Biochemist: How does the starting antibody Fv sit on its target, an anti-sigma factor antagonist from Streptomyces?

The target sequence: MAVAGGIDYDTCDTLQQTLEITDPSLPRVVVDMRQVTFMDSSGINVLLAAYRAHRGAGGWLRLAGTTGAALRALQIVGLDTVIDCHETVDQALRA

The starting Fv: VH: QVQLVQSGAEVKKPGSSVKVSCKASGGTLRHYYVSWVRQAPGQGLEYLGWIFLLADFAKYNEKFKGRVTITADKSTSTAYMELSSLRSEDTAVYYCARHTLPSPRKESYYYWGQGTMVTVSS VL: DVVMTQSPLSLPVTLGQPASISCRSSQSLVDSDGDTYLYWFQQRPGQSPRRLIYKVSNRDSGVPDRFSGSGSGTDFTLKISRVEAEDVGVYYCMQQFKLPQTFGQGTKLEIK

The two are predicted to dock like this:
């Protein structure tokens, strides 16, 4: 699943809807972050909520290709130590 | 226009627990994170931990890990901090603060609660 | 944890004179993009803290221009060019580079 641009209070609802579990028998997603340019607390809230929902359904949520300001936002709150972060989508799928 | 309203002052005995609430007025906490900071009389500010309300996800200053629990009620835009096994050195004013992270478009905003005095005396 | 060390801890100043407060971090607060996560807060007597300066040198809205911040890496300074009576209070530096966020010990500014 690919995401692009800034993730903030104006755009985070779209991300939340995109990350909803549509198949409860397969609650597994890799979020391709390569085109994400920044995140604020709204974006982080949505990612954390989705992470917990997938884990609670017996699956997982993993990030791939997070860089720049988006990576910095995750690091400030220590989220990079909670959600599996990988350099590539293929690595995230294999983990 | 956003105000954070905290619960009232508390007097507690050593060994007990205290739970302080923090509710947004004129706004919401739902899409933000809330941090908790305390200030002992005549002392500086000390960070306890934070919570992202929508995610219901908290992290703590390791100094307080095991004694502090930070929770939220998303439907009422209220955050809570509970400190257990109280000691006399826990006597302090406890503050909540609503934050957003800095971004290329905006710097973070800080709104502070009025503070809650917690006194621990035997 | 990142240790933040302020000096002086007590700062008596004559009205209209400059004041300078130092803050040192135990590690660099600069990220890979060159941003520096050092912040200054003011706490007036009987009030909650308020942010004055974000990212070293940027004044928050409504902060008088007599307040200025500077520094780099691990060494930072808050300056008040001409102290006014309303400036009485305690000043804290804070880092938001690494959790947990940590504060300096505070500098109590008083009018002598």

Structural biologist: No binder here has been made or assayed; structures and outcomes alike are computed. Numbering is sequential along each chain. HC and LC mark heavy- and light-chain residues, and unmarked residues are the target's.

HC Phe52 and HC Phe57 cover a hydrophobic helical surface around Leu48, while nearby binder backbone hydrogen-bonds to Asn45 and Arg52. CDR-H3 reaches Phe38, and the LC meets Arg72, Ile76 and Val77. Each mutant is compared with its parent, the best design so far.

Biochemist: Is HC p.Arg30Asn with HC p.Leu53Val worth it?

Structural biologist: Probably not; binding is predicted to fall. Both original residues only graze Asn45, and the mutant cannot be placed reliably, so contacts don't explain the loss.

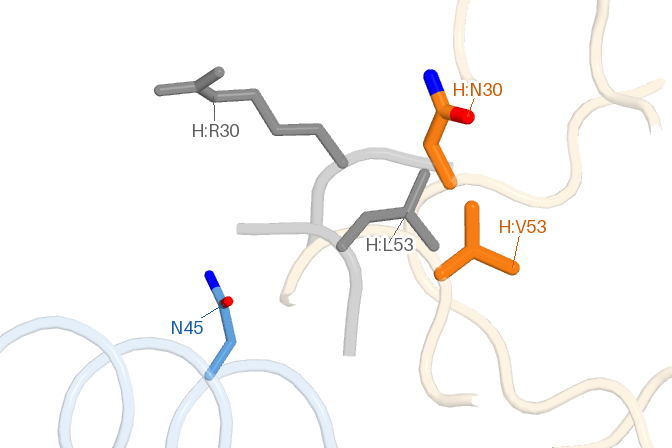
HC p.Arg30Asn and HC p.Leu53Val near Asn45, with old side chains gray, new ones orange and target residues blue. Only one of the repeated predictions is pictured each time, with dashes for its possible hydrogen bonds; a bond that most other predictions lack is treated as absent in the text.

Biochemist: Is binding gained or reduced with HC p.Phe52Gly and HC p.Ala55Leu?

Structural biologist: Reduced, by prediction, with an uncertain pose. HC Phe52 nestles among Ser41, Ile44, Asn45, Leu48 and Val77, and HC Ala55 against Leu48 and Ala49. Glycine may leave a cavity, and leucine may crowd the helix.

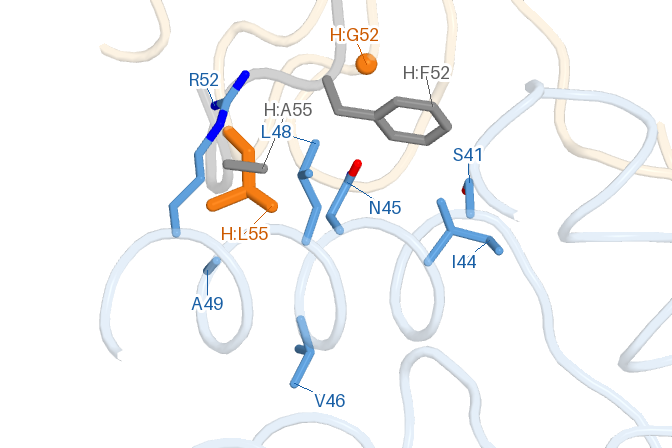
HC p.Phe52Gly and HC p.Ala55Leu beside Ile44, Asn45, Leu48 and Ala49.

Biochemist: What is expected of HC p.Tyr32Arg with LC p.Asp33Pro?

Structural biologist: Binding comparable to the parent's is expected, so the parent stays. HC residue 32 still hydrogen-bonds to Asn45 through its backbone, which may explain the tolerance. LC residue 33 loses only marginal contact with Gly68 and Ala69, and HC Leu101 leaves Ala73.

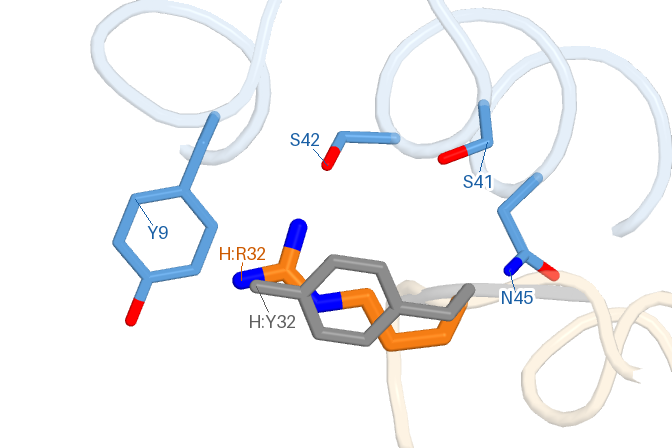
HC p.Tyr32Arg with Tyr9, Ser41, Ser42 and Asn45.

Biochemist: Tell me if HC p.Arg30Ser with HC p.Lys59Pro compromises binding.

Structural biologist: Yes, predicted binding suffers, and no dependable pose emerges. HC Arg30 merely brushes Asn45, as HC Lys59 does Val77, Gly78 and Thr81. Those contacts explain little; proline might distort the backbone.

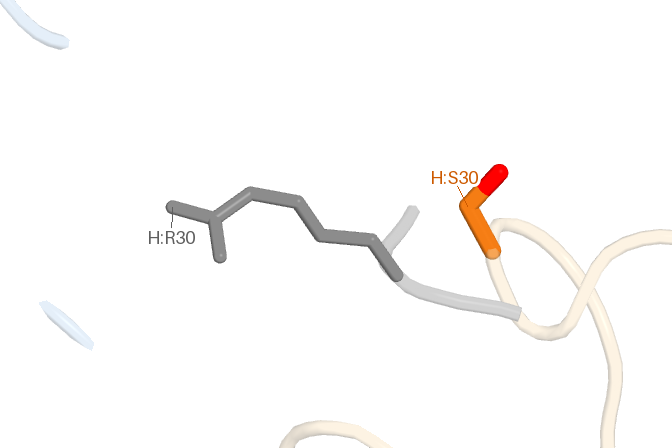
HC p.Arg30Ser, with no target residue near enough to draw.

Biochemist: Do HC p.His31Glu and HC p.Phe52His bring stronger binding?

Structural biologist: No, modelled binding weakens sharply, leaving the pose unresolved. In the parent, the HC His31 backbone hydrogen-bonds to Ser42, and HC Phe52 lies among Ile44, Leu48 and Val77. Polar histidine probably suits that greasy patch poorly, though the glutamate may contribute.

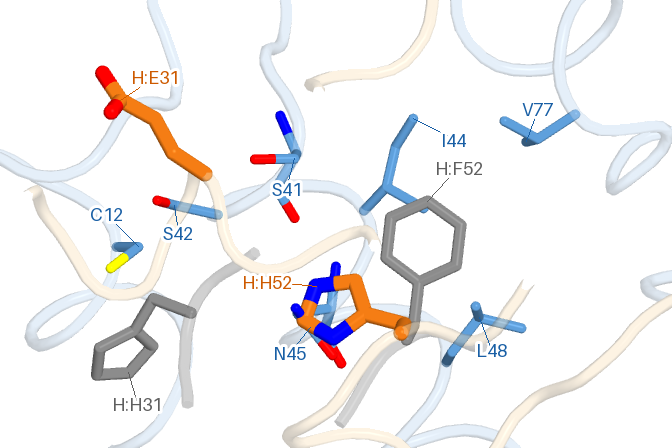
HC p.His31Glu and HC p.Phe52His, overlaid on the parent's pose, near Ser42, Ile44, Leu48 and Val77.

Biochemist: I'm thinking about HC p.Phe57Arg alone. Worth it?

Structural biologist: Probably not; binding is predicted to fall steeply. The phenyl ring rests against Leu48 and Val82, whereas the mutant has no trustworthy placement. This hydrophobic surface presumably cannot compensate for burying a charge.

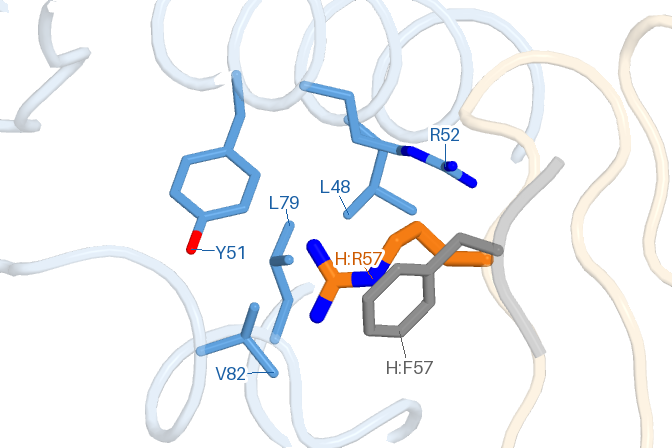
HC p.Phe57Arg, overlaid on the parent's pose, near Leu48, Tyr51, Arg52 and Val82.

Biochemist: Do LC p.Phe97Asp and LC p.Leu99Glu raise or reduce binding?

Structural biologist: They greatly reduce predicted binding, and the pose becomes doubtful. LC Phe97 lies along Arg72, and LC Leu99 against Val77. Two carboxylates probably sacrifice that nonpolar contact, but their effects can't be separated.

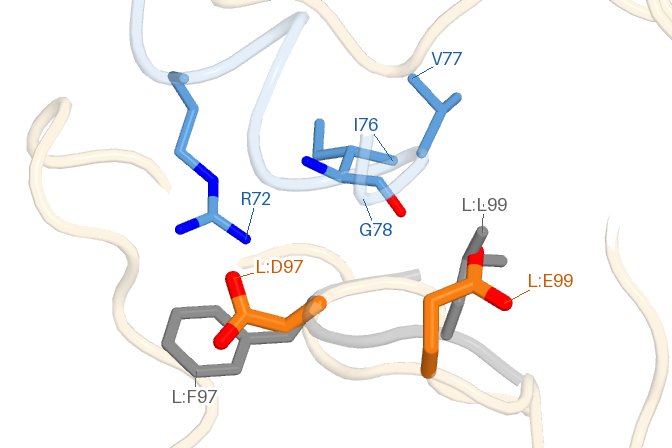
LC p.Phe97Asp and LC p.Leu99Glu, overlaid on the parent's pose, near Arg72, Ile76 and Val77.

Biochemist: How should HC p.Arg105Trp with LC p.Leu99Phe compare with the parent?

Structural biologist: Much improved binding is predicted, and both swaps carry forward. HC Trp105 keeps arginine's contact with Phe38, while LC Phe99 extends leucine's reach from Val77 to Gly78. Elsewhere, HC Asp56 gains a salt bridge to Arg52, and LC Gln101 a hydrogen bond to the Ile76 backbone. Broad rings plausibly cover these patches better, though neither earns sole credit.

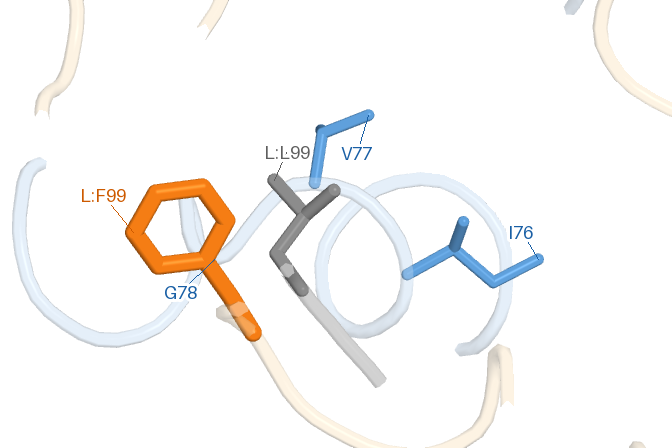
LC p.Leu99Phe with Ile76, Val77 and Gly78.

Biochemist: Tell me whether HC p.Arg30Ser with HC p.Leu53Ile compromises binding.

Structural biologist: Yes, severely, in the prediction, with no settled pose. In this parent HC Arg30 skims Asn45, and the HC Leu53 backbone hydrogen-bonds to it. Beta-branched isoleucine might disturb that backbone, or the arginine might support the loop's shape.

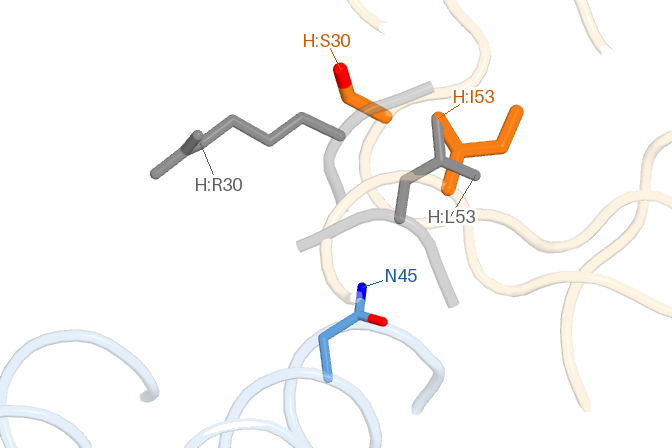
HC p.Arg30Ser and HC p.Leu53Ile near Asn45.

Biochemist: Do HC p.Ser103Thr and LC p.Tyr37Trp strengthen binding?

Structural biologist: Yes, stronger binding is predicted, making this the parent. HC Thr103 keeps Phe38 and adds Asp40; LC Trp37, like tyrosine, meets Arg72 and Ile76. HC Pro102 now reaches Ile76 and HC Pro104 reaches Ala69, although CDR-H1 loses backbone hydrogen bonds to Ser41 and Asn45. Together, the larger side chains may seat CDR-H3 more snugly.

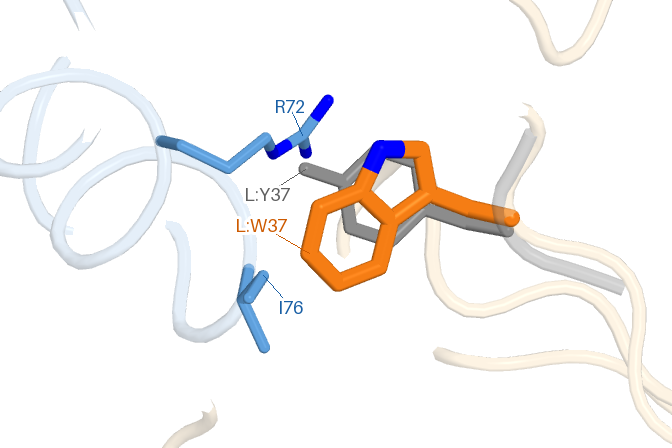
LC p.Tyr37Trp with Arg72 and Ile76.

Biochemist: Would HC p.Leu53Val with LC p.Trp37Tyr be worthwhile?

Structural biologist: Probably not; a large drop in binding is predicted. Both positions keep their partners, yet HC Trp50 loses Leu48, HC Phe57 loses Tyr51, and HC Pro102 loses Ile76. The harm seems indirect, and either swap could cause it.

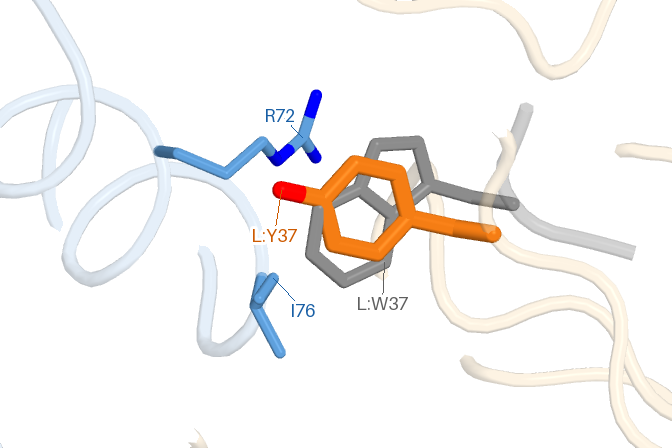
LC p.Trp37Tyr with Arg72 and Ile76.

Biochemist: Is binding gained or reduced with HC p.Tyr33Ala and LC p.Phe97Asp?

Structural biologist: Greatly reduced, as modelled. HC Ala33 gives up tyrosine's contact with Val77 and scarcely reaches Ser41. LC Asp97 keeps the backbone hydrogen bond to Arg72 but trades ring packing for a salt bridge. HC Trp50 and HC Phe57 again lose Leu48 and Tyr51. Apparently the new charge pair cannot repay the lost packing.

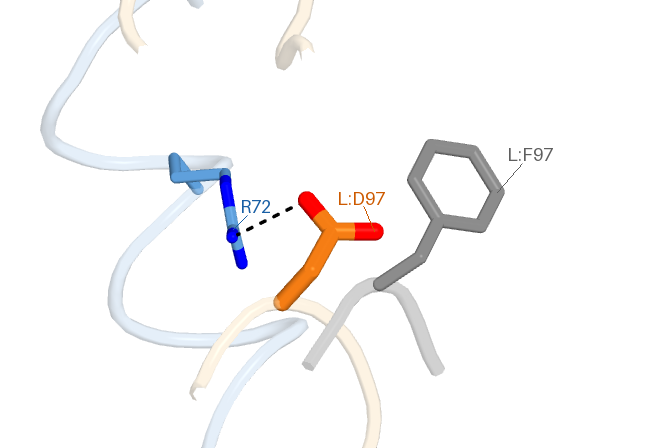
LC p.Phe97Asp beside Arg72.

Biochemist: Give me the expected outcome of HC p.Thr100Gln.

Structural biologist: Improved binding is expected, so it becomes the parent. Threonine hardly reaches Ser41 at this stage; glutamine lies against Asp40 and Ser41 and hydrogen-bonds to both, including the Ser41 backbone. Its longer reach and amide seem to suit this polar spot, outweighing some packing lost at Leu48 and Tyr51.

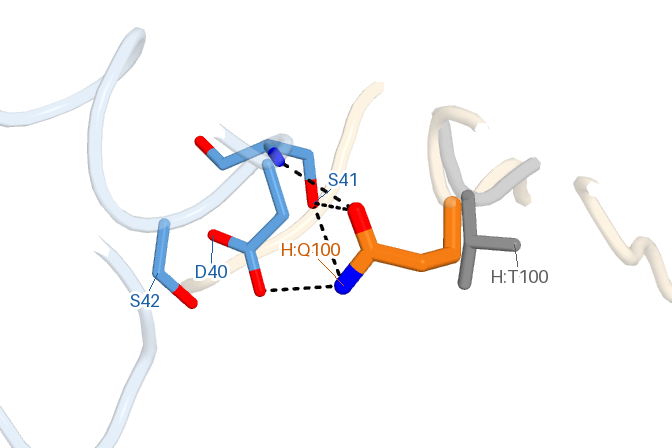
HC p.Thr100Gln with Asp40, Ser41 and Ser42.

Biochemist: Does HC p.Asp56Leu with HC p.Leu101Arg compromise binding?

Structural biologist: Yes, computed binding is badly compromised, and the placement is unclear. Leucine cannot keep the HC Asp56 salt bridge to Arg52. HC Leu101 contacts Asp40, Ile44 and Ile76, a partly hydrophobic niche that arginine may fit poorly despite the nearby acid.

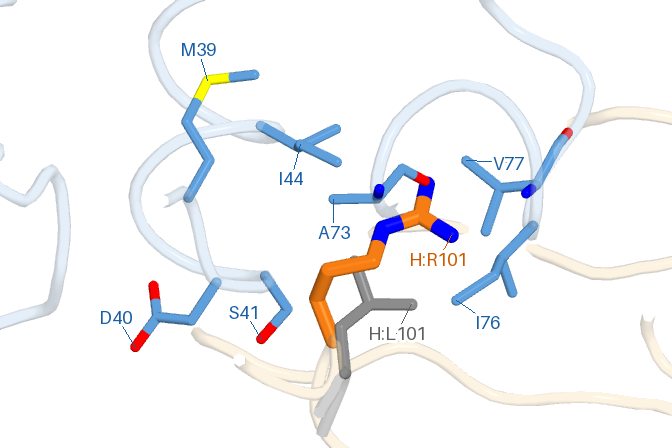
HC p.Leu101Arg, overlaid on the parent's pose, near Asp40, Ile44, Ile76 and Val77.

Biochemist: Do HC p.Phe52His and LC p.Gln101Val give stronger binding than the parent's?

Structural biologist: No, predicted binding is far weaker, without a reliable pose. Histidine again brings polarity to the patch around Leu48, and valine cannot make glutamine's hydrogen bond to the Ile76 backbone. Either could matter.

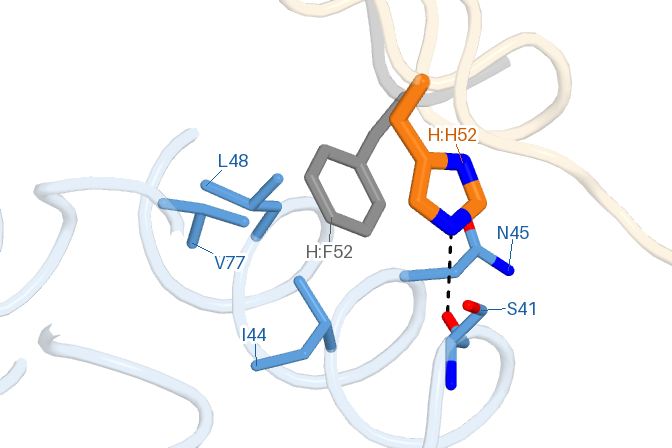
HC p.Phe52His with Ser41, Ile44, Asn45, Leu48 and Val77.

Biochemist: Which design ranks highest overall?

Structural biologist: The one combining HC p.Thr100Gln, HC p.Ser103Thr, HC p.Arg105Trp, LC p.Tyr37Trp and LC p.Leu99Phe. It is predicted to bind far better than the start, with a confidently modelled interface.

Its sequence: VH: QVQLVQSGAEVKKPGSSVKVSCKASGGTLRHYYVSWVRQAPGQGLEYLGWIFLLADFAKYNEKFKGRVTITADKSTSTAYMELSSLRSEDTAVYYCARHQLPTPWKESYYYWGQGTMVTVSS VL: DVVMTQSPLSLPVTLGQPASISCRSSQSLVDSDGDTWLYWFQQRPGQSPRRLIYKVSNRDSGVPDRFSGSGSGTDFTLKISRVEAEDVGVYYCMQQFKFPQTFGQGTKLEIK

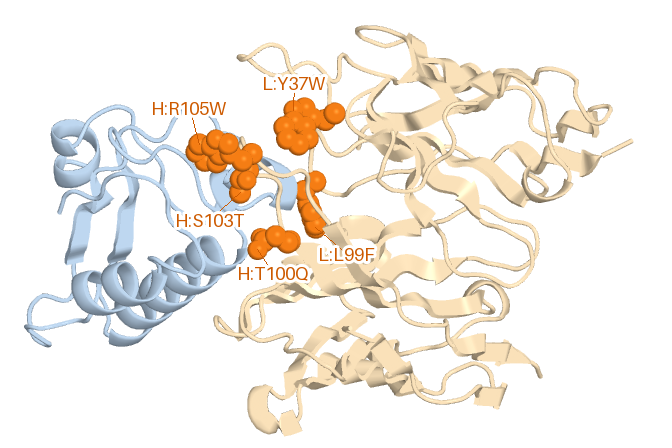
The final complex, target pale blue and binder pale orange, with side chains that differ from the start as orange spheres.

Biochemist: So what does this target want from a binder?

Structural biologist: The predictions favor a hydrophobic, largely aromatic center: HC Phe52 and HC Phe57 around Leu48, HC Leu101 between Ile44 and Ile76, and LC Trp37 and LC Phe99 along Arg72 to Gly78. HC Thr103 and HC Trp105 cover Phe38. They also favor well-placed polar partners: HC Gln100 for Asp40 and Ser41, HC Asp56 for Arg52, LC Gln101 for the Ile76 backbone, and HC backbone for Asn45.

They disfavor charge on the hydrophobic patches, smaller or more polar replacements for interface rings, and possibly beta-branching at HC position 53. Only HC positions 57 and 100 are changed in isolation, so the other preferences are more tentative.